# Nanobody variants against a DUF4440 domain-containing protein

Target, a DUF4440 domain-containing protein from Xenorhabdus: MVQESVAIFALLKNLEVSLHGKKRNNADWLNMVLHDDFLEISKSGYVYTKKDVFDVLTTEIKTNFQIFSKEFSMTFFDGNIALLTYQSYEIDRTGNPFNQALRSSIWQLSLTDQWQLRFHQGTLMPV

Starting nanobody, numbered sequentially rather than by an antibody scheme: DVQLVESGGGLVQPGGSLRLSCAASGFTKDIDAMGWFRQAPGKEREFIGAIDILSESTFYAVSVKGRFTISRDNSKNTLYLQMNSLRPEDTAVYYCAAGSYVSLKDSDYVYWGQGTLVTVSS

The predicted pose of the binder on its target:
Amino acid sequence: MVQESVAIFALLKNLEVSLHGKKRNNADWLNMVLHDDFLEISKSGYVYTKKDVFDVLTTEIKTNFQIFSKEFSMTFFDGNIALLTYQSYEIDRTGNPFNQALRSSIWQLSLTDQWQLRFHQGTLMPV
Amino acid sequence: DVQLVESGGGLVQPGGSLRLSCAASGFTKDIDAMGWFRQAPGKEREFIGAIDILSESTFYAVSVKGRFTISRDNSKNTLYLQMNSLRPEDTAVYYCAAGSYVSLKDSDYVYWGQGTLVTVSS
């Protein structure tokens, strides 16, 4: 139980971070990782469906802009639902963090034992 | 427990190149960042650059950006610092560090190596 929970935490953290990295542009991977009913509320207050996110990320021009993450925490519900929370940030030229946001994600285990992102919300931290 | 061992330091001429290595072992669930710092005699420890282990995102100090590159060998759990176009002011003891997230503050890193000396001189 504890070891299984630790392994799930490591897996979900890796999946979450991959959505901010190289794999975010891979169509097959996105289809596998995003639940069909996925919903996102961005830190800017816009709502996106799976189709919206898929269309944006698979046509995205690659950027040198990088997002960092810290303070991950997981809460496990009923064996197949997990809440993952963390803080995201960027670092400017002088080394100061900016665009800091609190993040929450709901991951859901499918009937075929695939973890899928069901919901994501970002909330921009005060300056 | 976490062990970090730097190697690859030495004497090099200005304009030269050197590659430092940091062999890491014993990482636990909360170690997701590695970085390089340096300390010249009589100076405070200076941030060089860091990498987020999961995303592979990197950040570099302005003084080394474009000249130094951080890379990692996942199979060997080894962090590298490729240093090109070296200058006398790059002379310092170089330290590998590990922590939970990428930061420019040395106080945010929990584990440290013993350091490797780099001397850039004619």
């Amino acid at each position: 139980m504890v070891q299984e929970s630790v392994a799930i935490f490591a897996l979900l953290k890796n999946l979450e971070v991959s959505l901010h990295g190289k794999k975010r542009n891979n169509a097959d991977w996105l289809n596998m990782v995003l639940h069909d009913d996925f919903l996102e509320i961005s830190k800017s207050g816009y709502v996106y469906t799976k189709k919206d996110v898929f269309d944006v990320l698979t046509t995205e021009i690659k950027t040198n802009f990088q997002i960092f993450s810290k303070e991950f925490s997981m809460t496990f519900f009923d064996g197949n639902i997990a809440l993952l929370t963390y803080q995201s940030y960027e670092i400017d030229r002088t080394g100061n963090p900016f665009n800091q946001a609190l993040r929450s994600s709901i991951w859901q285990l499918s009937l075929t034992d695939q973890w899928q992102l069901r919901f994501h919300q970002g909330t921009l931290m005060p300056v | 427990d976490v062990q970090l061992v730097e190697s690859g330091g030495g004497l090099v001429q200005p304009g030269g190149s050197l590659r430092l290595s940091c062999a890491a072992s014993g990482f636990t669930k909360d170690i997701d960042a590695m970085g390089w710092f340096r300390q010249a005699p009589g100076k405070e420890r200076e941030f060089i650059g860091a990498i987020d282990i999961l995303s592979e995102s990197t950040f570099y100090a302005v003084s080394v950006k474009g000249r130094f590159t951080i890379s990692r060998d996942n199979s060997k759990n080894t962090l590298y610092l490729q240093m090109n176009s070296l200058r006398p002011e790059d002379t310092a003891v170089y330290y590998c560090a590990a922590g939970s997230y990428v930061s420019l503050k040395d106080s945010d890193y929990v584990y440290w190596g013993q350091g490797t000396l780099v001397t850039v001189s004619s």

All structures and effects on binding described here came from a structure prediction model, and none was measured in the laboratory.

## Trial 1: D32Y+V102K

With D32Y+V102K, predicted binding was far weaker than for the starting nanobody, which remained the parent sequence. In CDR1, D32 had formed a salt bridge with target K13, while V102 in CDR3 had rested against target F68 and made a backbone hydrogen bond to target Y89. The variant could not be placed reliably. Losing the charge pair or putting lysine against an aromatic ring could each have been responsible.

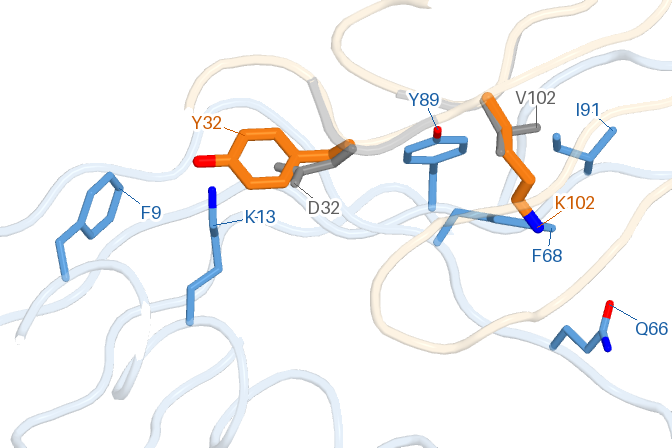
D32Y+V102K laid onto the parent's pose near target K13, F68 and Y89, with old side chains gray, new ones orange and target residues blue. Only one of the repeated predictions is pictured each time, with dashes for its possible hydrogen bonds; only those that persist from model to model count as bonds in the text.

## Trial 2: Y101R

Y101R also ranked far lower than the parent sequence. This CDR3 tyrosine had lain against target K70, and with arginine there the model found no convincing binding mode. Repulsion between two positive side chains may have contributed.

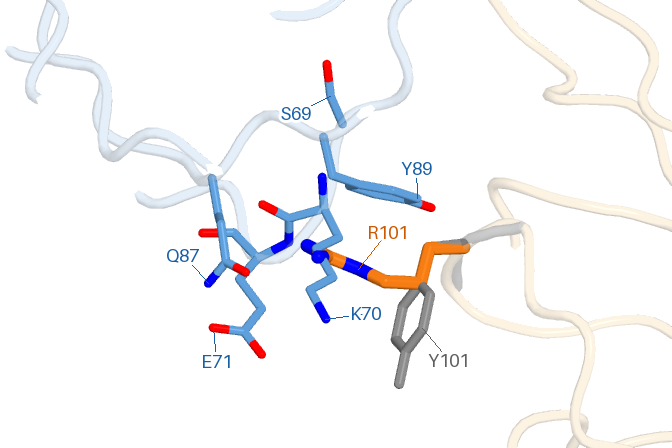
Y101R laid onto the parent's pose beside target K70, E71 and Y89.

## Trial 3: L54A

The modelled interaction got weaker with L54A, and the mutation was dropped. In CDR2, L54 had covered K13 and V17 on a target helix, whereas the alanine variant had no dependable pose. The starting interface may have had too little support elsewhere to spare that hydrophobic contact.

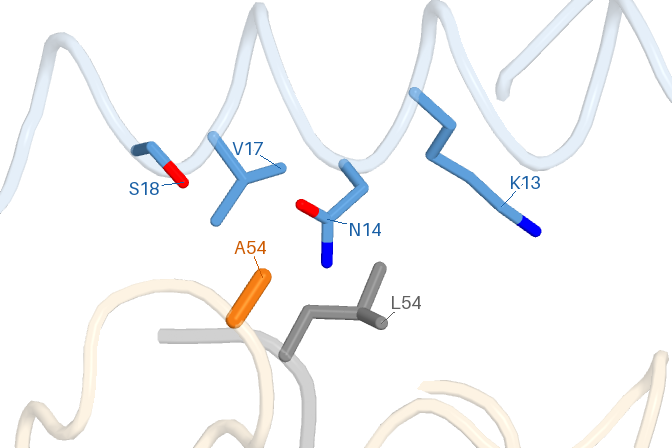
L54A next to target K13, N14 and V17.

## Trial 4: S57N

S57N made predicted binding far stronger, and this variant became the parent sequence. Serine in this CDR2 position had simply leaned on target Q66 and F68. Asparagine kept those contacts and added hydrogen bonds to the backbone of target H20 and I67, its longer amide apparently bridging two segments of the target. Neighbors gained contacts too: binder L54 with target N14, binder S55 with target H20, and binder F59 with target F68.

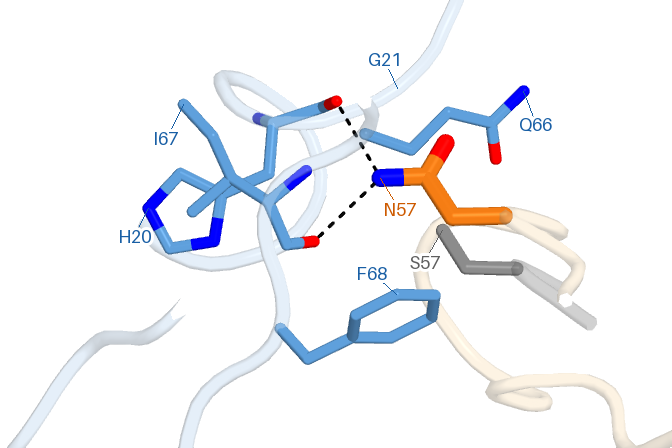
S57N among target H20, Q66, I67 and F68.

## Trial 5: K29F+Y101D

The pair K29F+Y101D was computed to be strongly unfavorable and was not kept. In the parent sequence, K29 of CDR1 had touched target V6, and binder Y101 had touched target K70. Aspartate might seem a natural partner for that lysine, but the predicted complex was too uncertain to show any pairing. Neither mutation could be blamed individually.

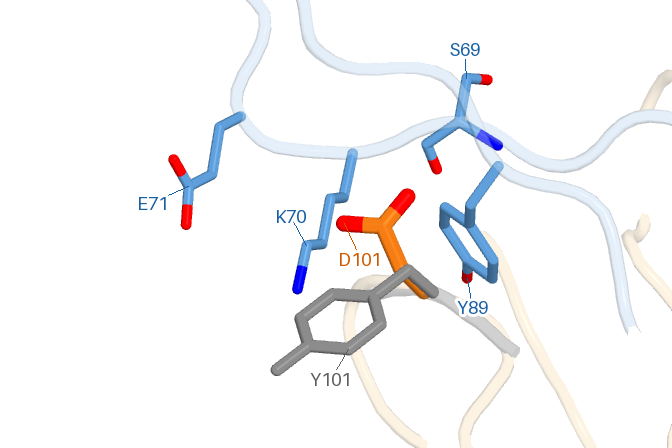
Y101D laid onto the parent's pose near target K70, E71 and Y89.

## Trial 6: L104V

L104V ranked higher and was carried forward alongside S57N. The CDR3 leucine had contacted target I91 and G95, while the shorter valine retained only G95. Elsewhere, binder framework residue V62 came into contact with target R93. A smaller side chain may have let this edge of the nanobody settle closer to the target.

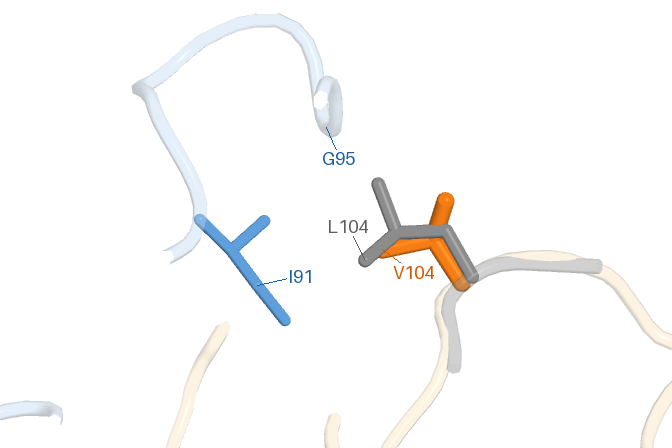
L104V beside target I91 and G95.

## Trial 7: D30N+V110K

Predicted binding was essentially unchanged by D30N+V110K, so the parent sequence stayed as it was. Neither position 30 in CDR1 nor position 110 in CDR3 made a persistent target contact before or after. That probably explains why the shift toward positive charge mattered so little.

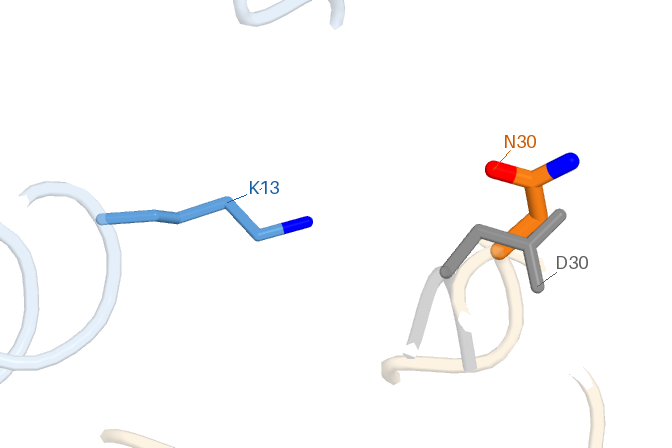
D30N with target K13.

## Trial 8: N57S+S100E

Under N57S+S100E the modelled interaction got much weaker, and the pair was discarded. Binder S57 hydrogen-bonded to target Q66 and lay against Q66 and F68, but the bonds to the target backbone at H20 and I67 were gone. Binder L54 also lost target N14, and binder S55 lost target H20. Position 100 in CDR3 had no lasting contact as either residue. Given trial 4, the return to serine was the likelier cause, although a cost from S100E could not be excluded.

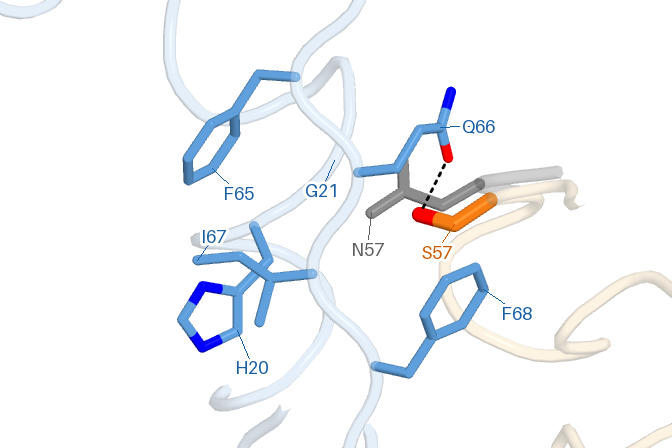
N57S among target H20, Q66, I67 and F68.

## Trial 9: L54A

L54A, now in a parent sequence carrying S57N+L104V, ranked about the same and was not adopted. Alanine still reached target N14 and V17, giving up only the leucine's contact with target K13. The same mutation had been unfavorable in trial 3, which suggests that a better anchored interface depended less on this leucine.

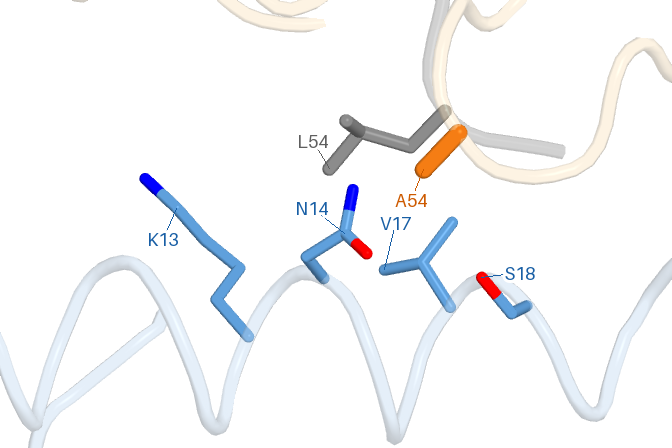
L54A facing target K13, N14, V17 and S18.

## Trial 10: D32Y+Y101I

D32Y+Y101I ranked far below the parent sequence. Binder Y32 touched target F72 in place of the salt bridge to target K13, while binder I101 kept contact with target K70 and added Y89. In CDR2, L54, S55 and F59 lost their respective contacts with target N14, H20 and F68. Both variants containing D32Y had now fared badly, casting suspicion on the broken salt bridge, but each had carried a second mutation.

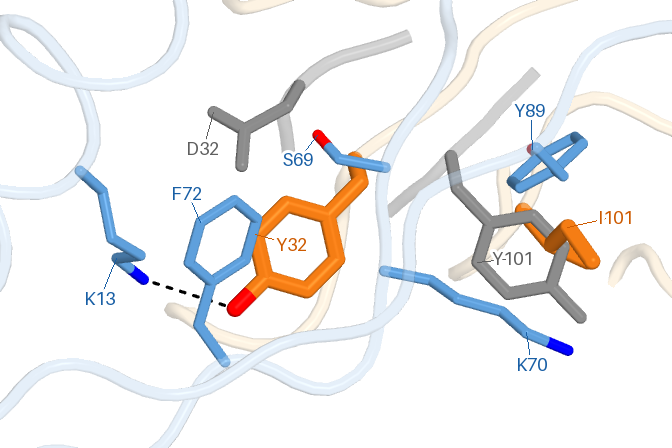
D32Y+Y101I with target K13, K70, F72 and Y89.

## Trial 11: N57L

Predicted binding was weaker with N57L, so the asparagine stayed. Leucine sat against target Q66 and F68, but its side chain could not hydrogen-bond to the backbone of target H20 and I67. Binder S55 also parted from target H20, and binder F59 from target F68. Since leucine and asparagine are similar in size, the polar amide appeared to be what mattered.

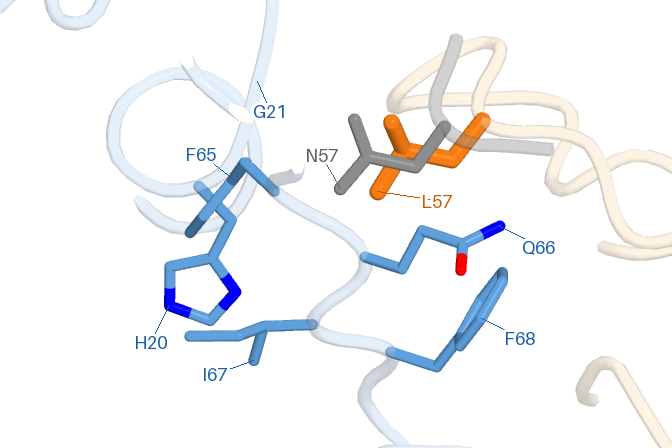
N57L near target H20, Q66, I67 and F68.

## Trial 12: Y101N

Y101N was computed to be roughly neutral, and the parent sequence kept its tyrosine. Asparagine preserved the contact with target K70 and added a hydrogen bond to target Y89. An aromatic ring therefore seemed dispensable here, perhaps because the new bond offset the smaller surface.

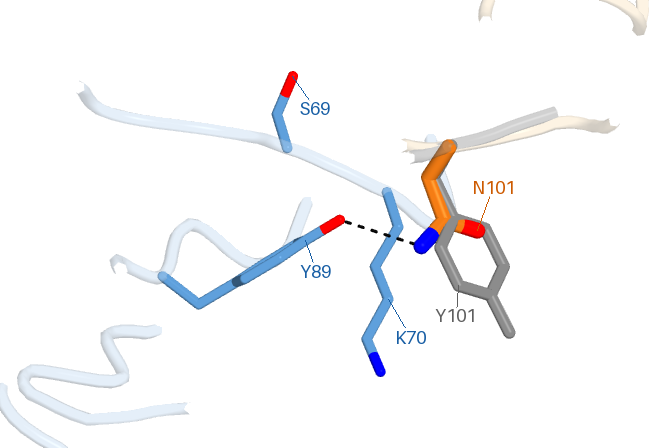
Y101N beside target S69, K70 and Y89.

## Trial 13: V102F

V102F greatly weakened the modelled interaction and was set aside. Locally it looked harmless, since phenylalanine retained the contact with target F68 and the backbone hydrogen bond to target Y89, and also reached target I91. However, binder S55 lost target H20, binder N57 lost its bond to the H20 backbone, and binder F59 lost target F68. The bulky ring in CDR3 probably pushed CDR2 out of its seat.

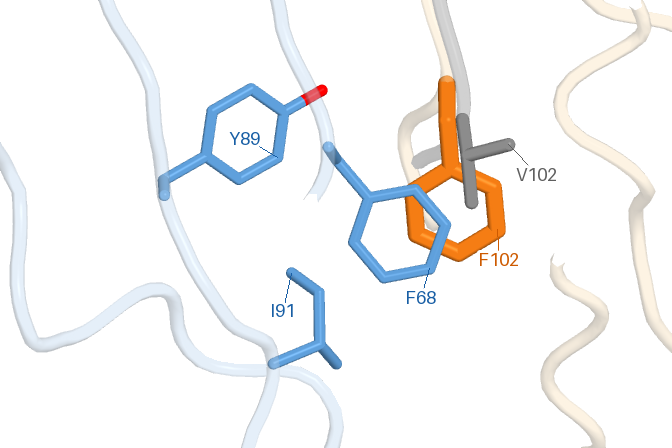
V102F among target F68, Y89 and I91.

## Trial 14: I31T

With I31T the ranking hardly moved, and the parent sequence was retained. Neither isoleucine nor threonine at this CDR1 position engaged the target consistently, so the added polarity presumably had little to act on.

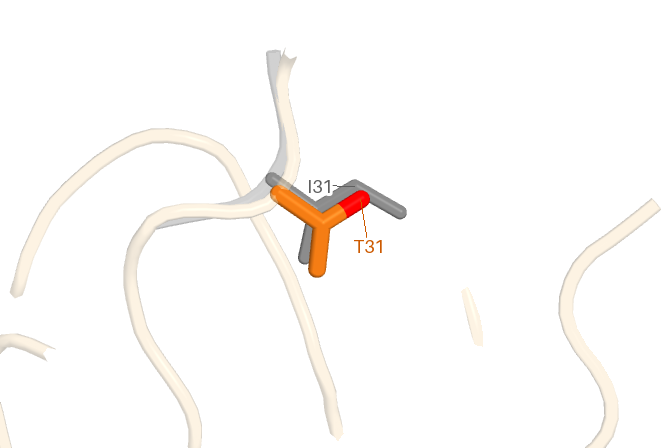
I31T, with no target residue close enough to be drawn.

## Trial 15: Y101E

Predicted binding became far weaker with Y101E, which was not kept. The tyrosine had lain against target K70, but the glutamate variant gave no trustworthy pose from which to read contacts. Because arginine had also been strongly unfavorable, simple charge pairing with K70 could not explain this position. With asparagine tolerated, the site more plausibly disfavored charge of either sign.

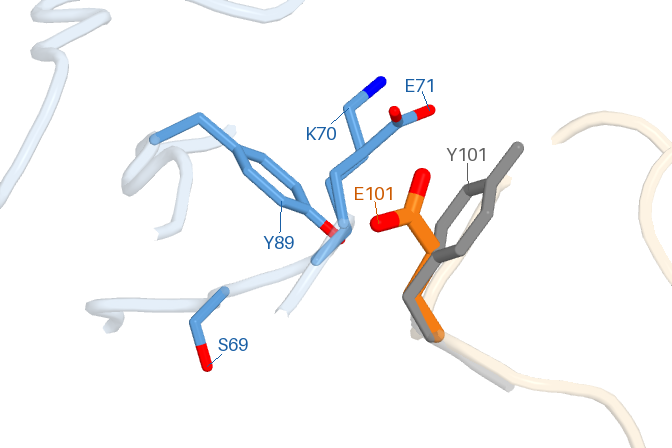
Y101E laid onto the parent's pose by target K70, E71 and Y89.

## Trial 16: K29L+D52E

K29L+D52E was computed to be favorable and entered the parent sequence. In CDR2, D52 had only grazed target V17 and F68, whereas the longer glutamate settled against both and hydrogen-bonded to the backbone of target S69. Binder K29 had contacted target V6 and made a backbone hydrogen bond to target K13, while L29 merely brushed target V6, A10 and K13. The contacts pointed to the extra reach of E52, but neither mutation was tried alone.

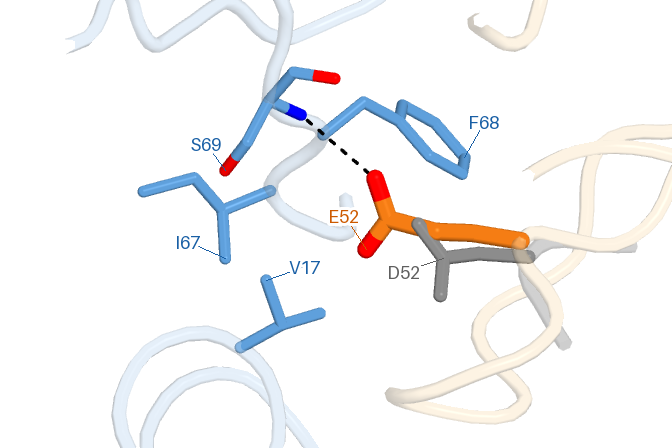
D52E with target V17, I67, F68 and S69.

## The best design and what the predictions favor

The best design came from trial 16 and carried K29L+D52E+S57N+L104V. It ranked far higher than the starting nanobody, and its interface was predicted with confidence.

Final sequence: DVQLVESGGGLVQPGGSLRLSCAASGFTLDIDAMGWFRQAPGKEREFIGAIEILSENTFYAVSVKGRFTISRDNSKNTLYLQMNSLRPEDTAVYYCAAGSYVSVKDSDYVYWGQGTLVTVSS

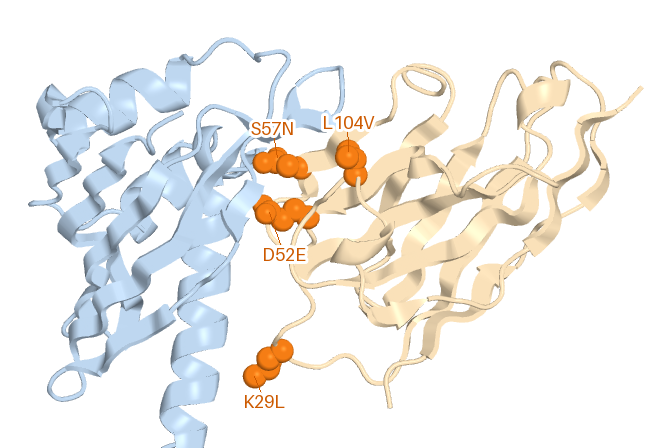
The whole final complex, with the target pale blue, the binder pale orange and the side chains that differ from the start as orange spheres.

CDR2 carried most of the modelled interface, and the clearest preference was for asparagine at binder position 57, bonding to the target backbone at H20 and I67. Around it, binder E52, L54 and S55 covered target V17, binder E56 formed a salt bridge with target K22, and binder T58 made a backbone hydrogen bond to target Q66. Binder F59 spread across target F68, I91, D92 and G95. Glutamate at 52 was favored, though only tested together with L29, while leucine at 54 mattered less once the interface had improved.

Elsewhere on the binder, the predictions favored compact valines at 102 and 104 and an uncharged, hydrogen-bonding residue, tyrosine or asparagine, at 101. Less directly, they supported keeping D32 opposite target K13. The mutations tried at binder positions 30, 31 and 110 made little difference. The predictions argued against charge at 101, aromatic bulk at 102, and side chains at 57 that cannot bridge the target backbone.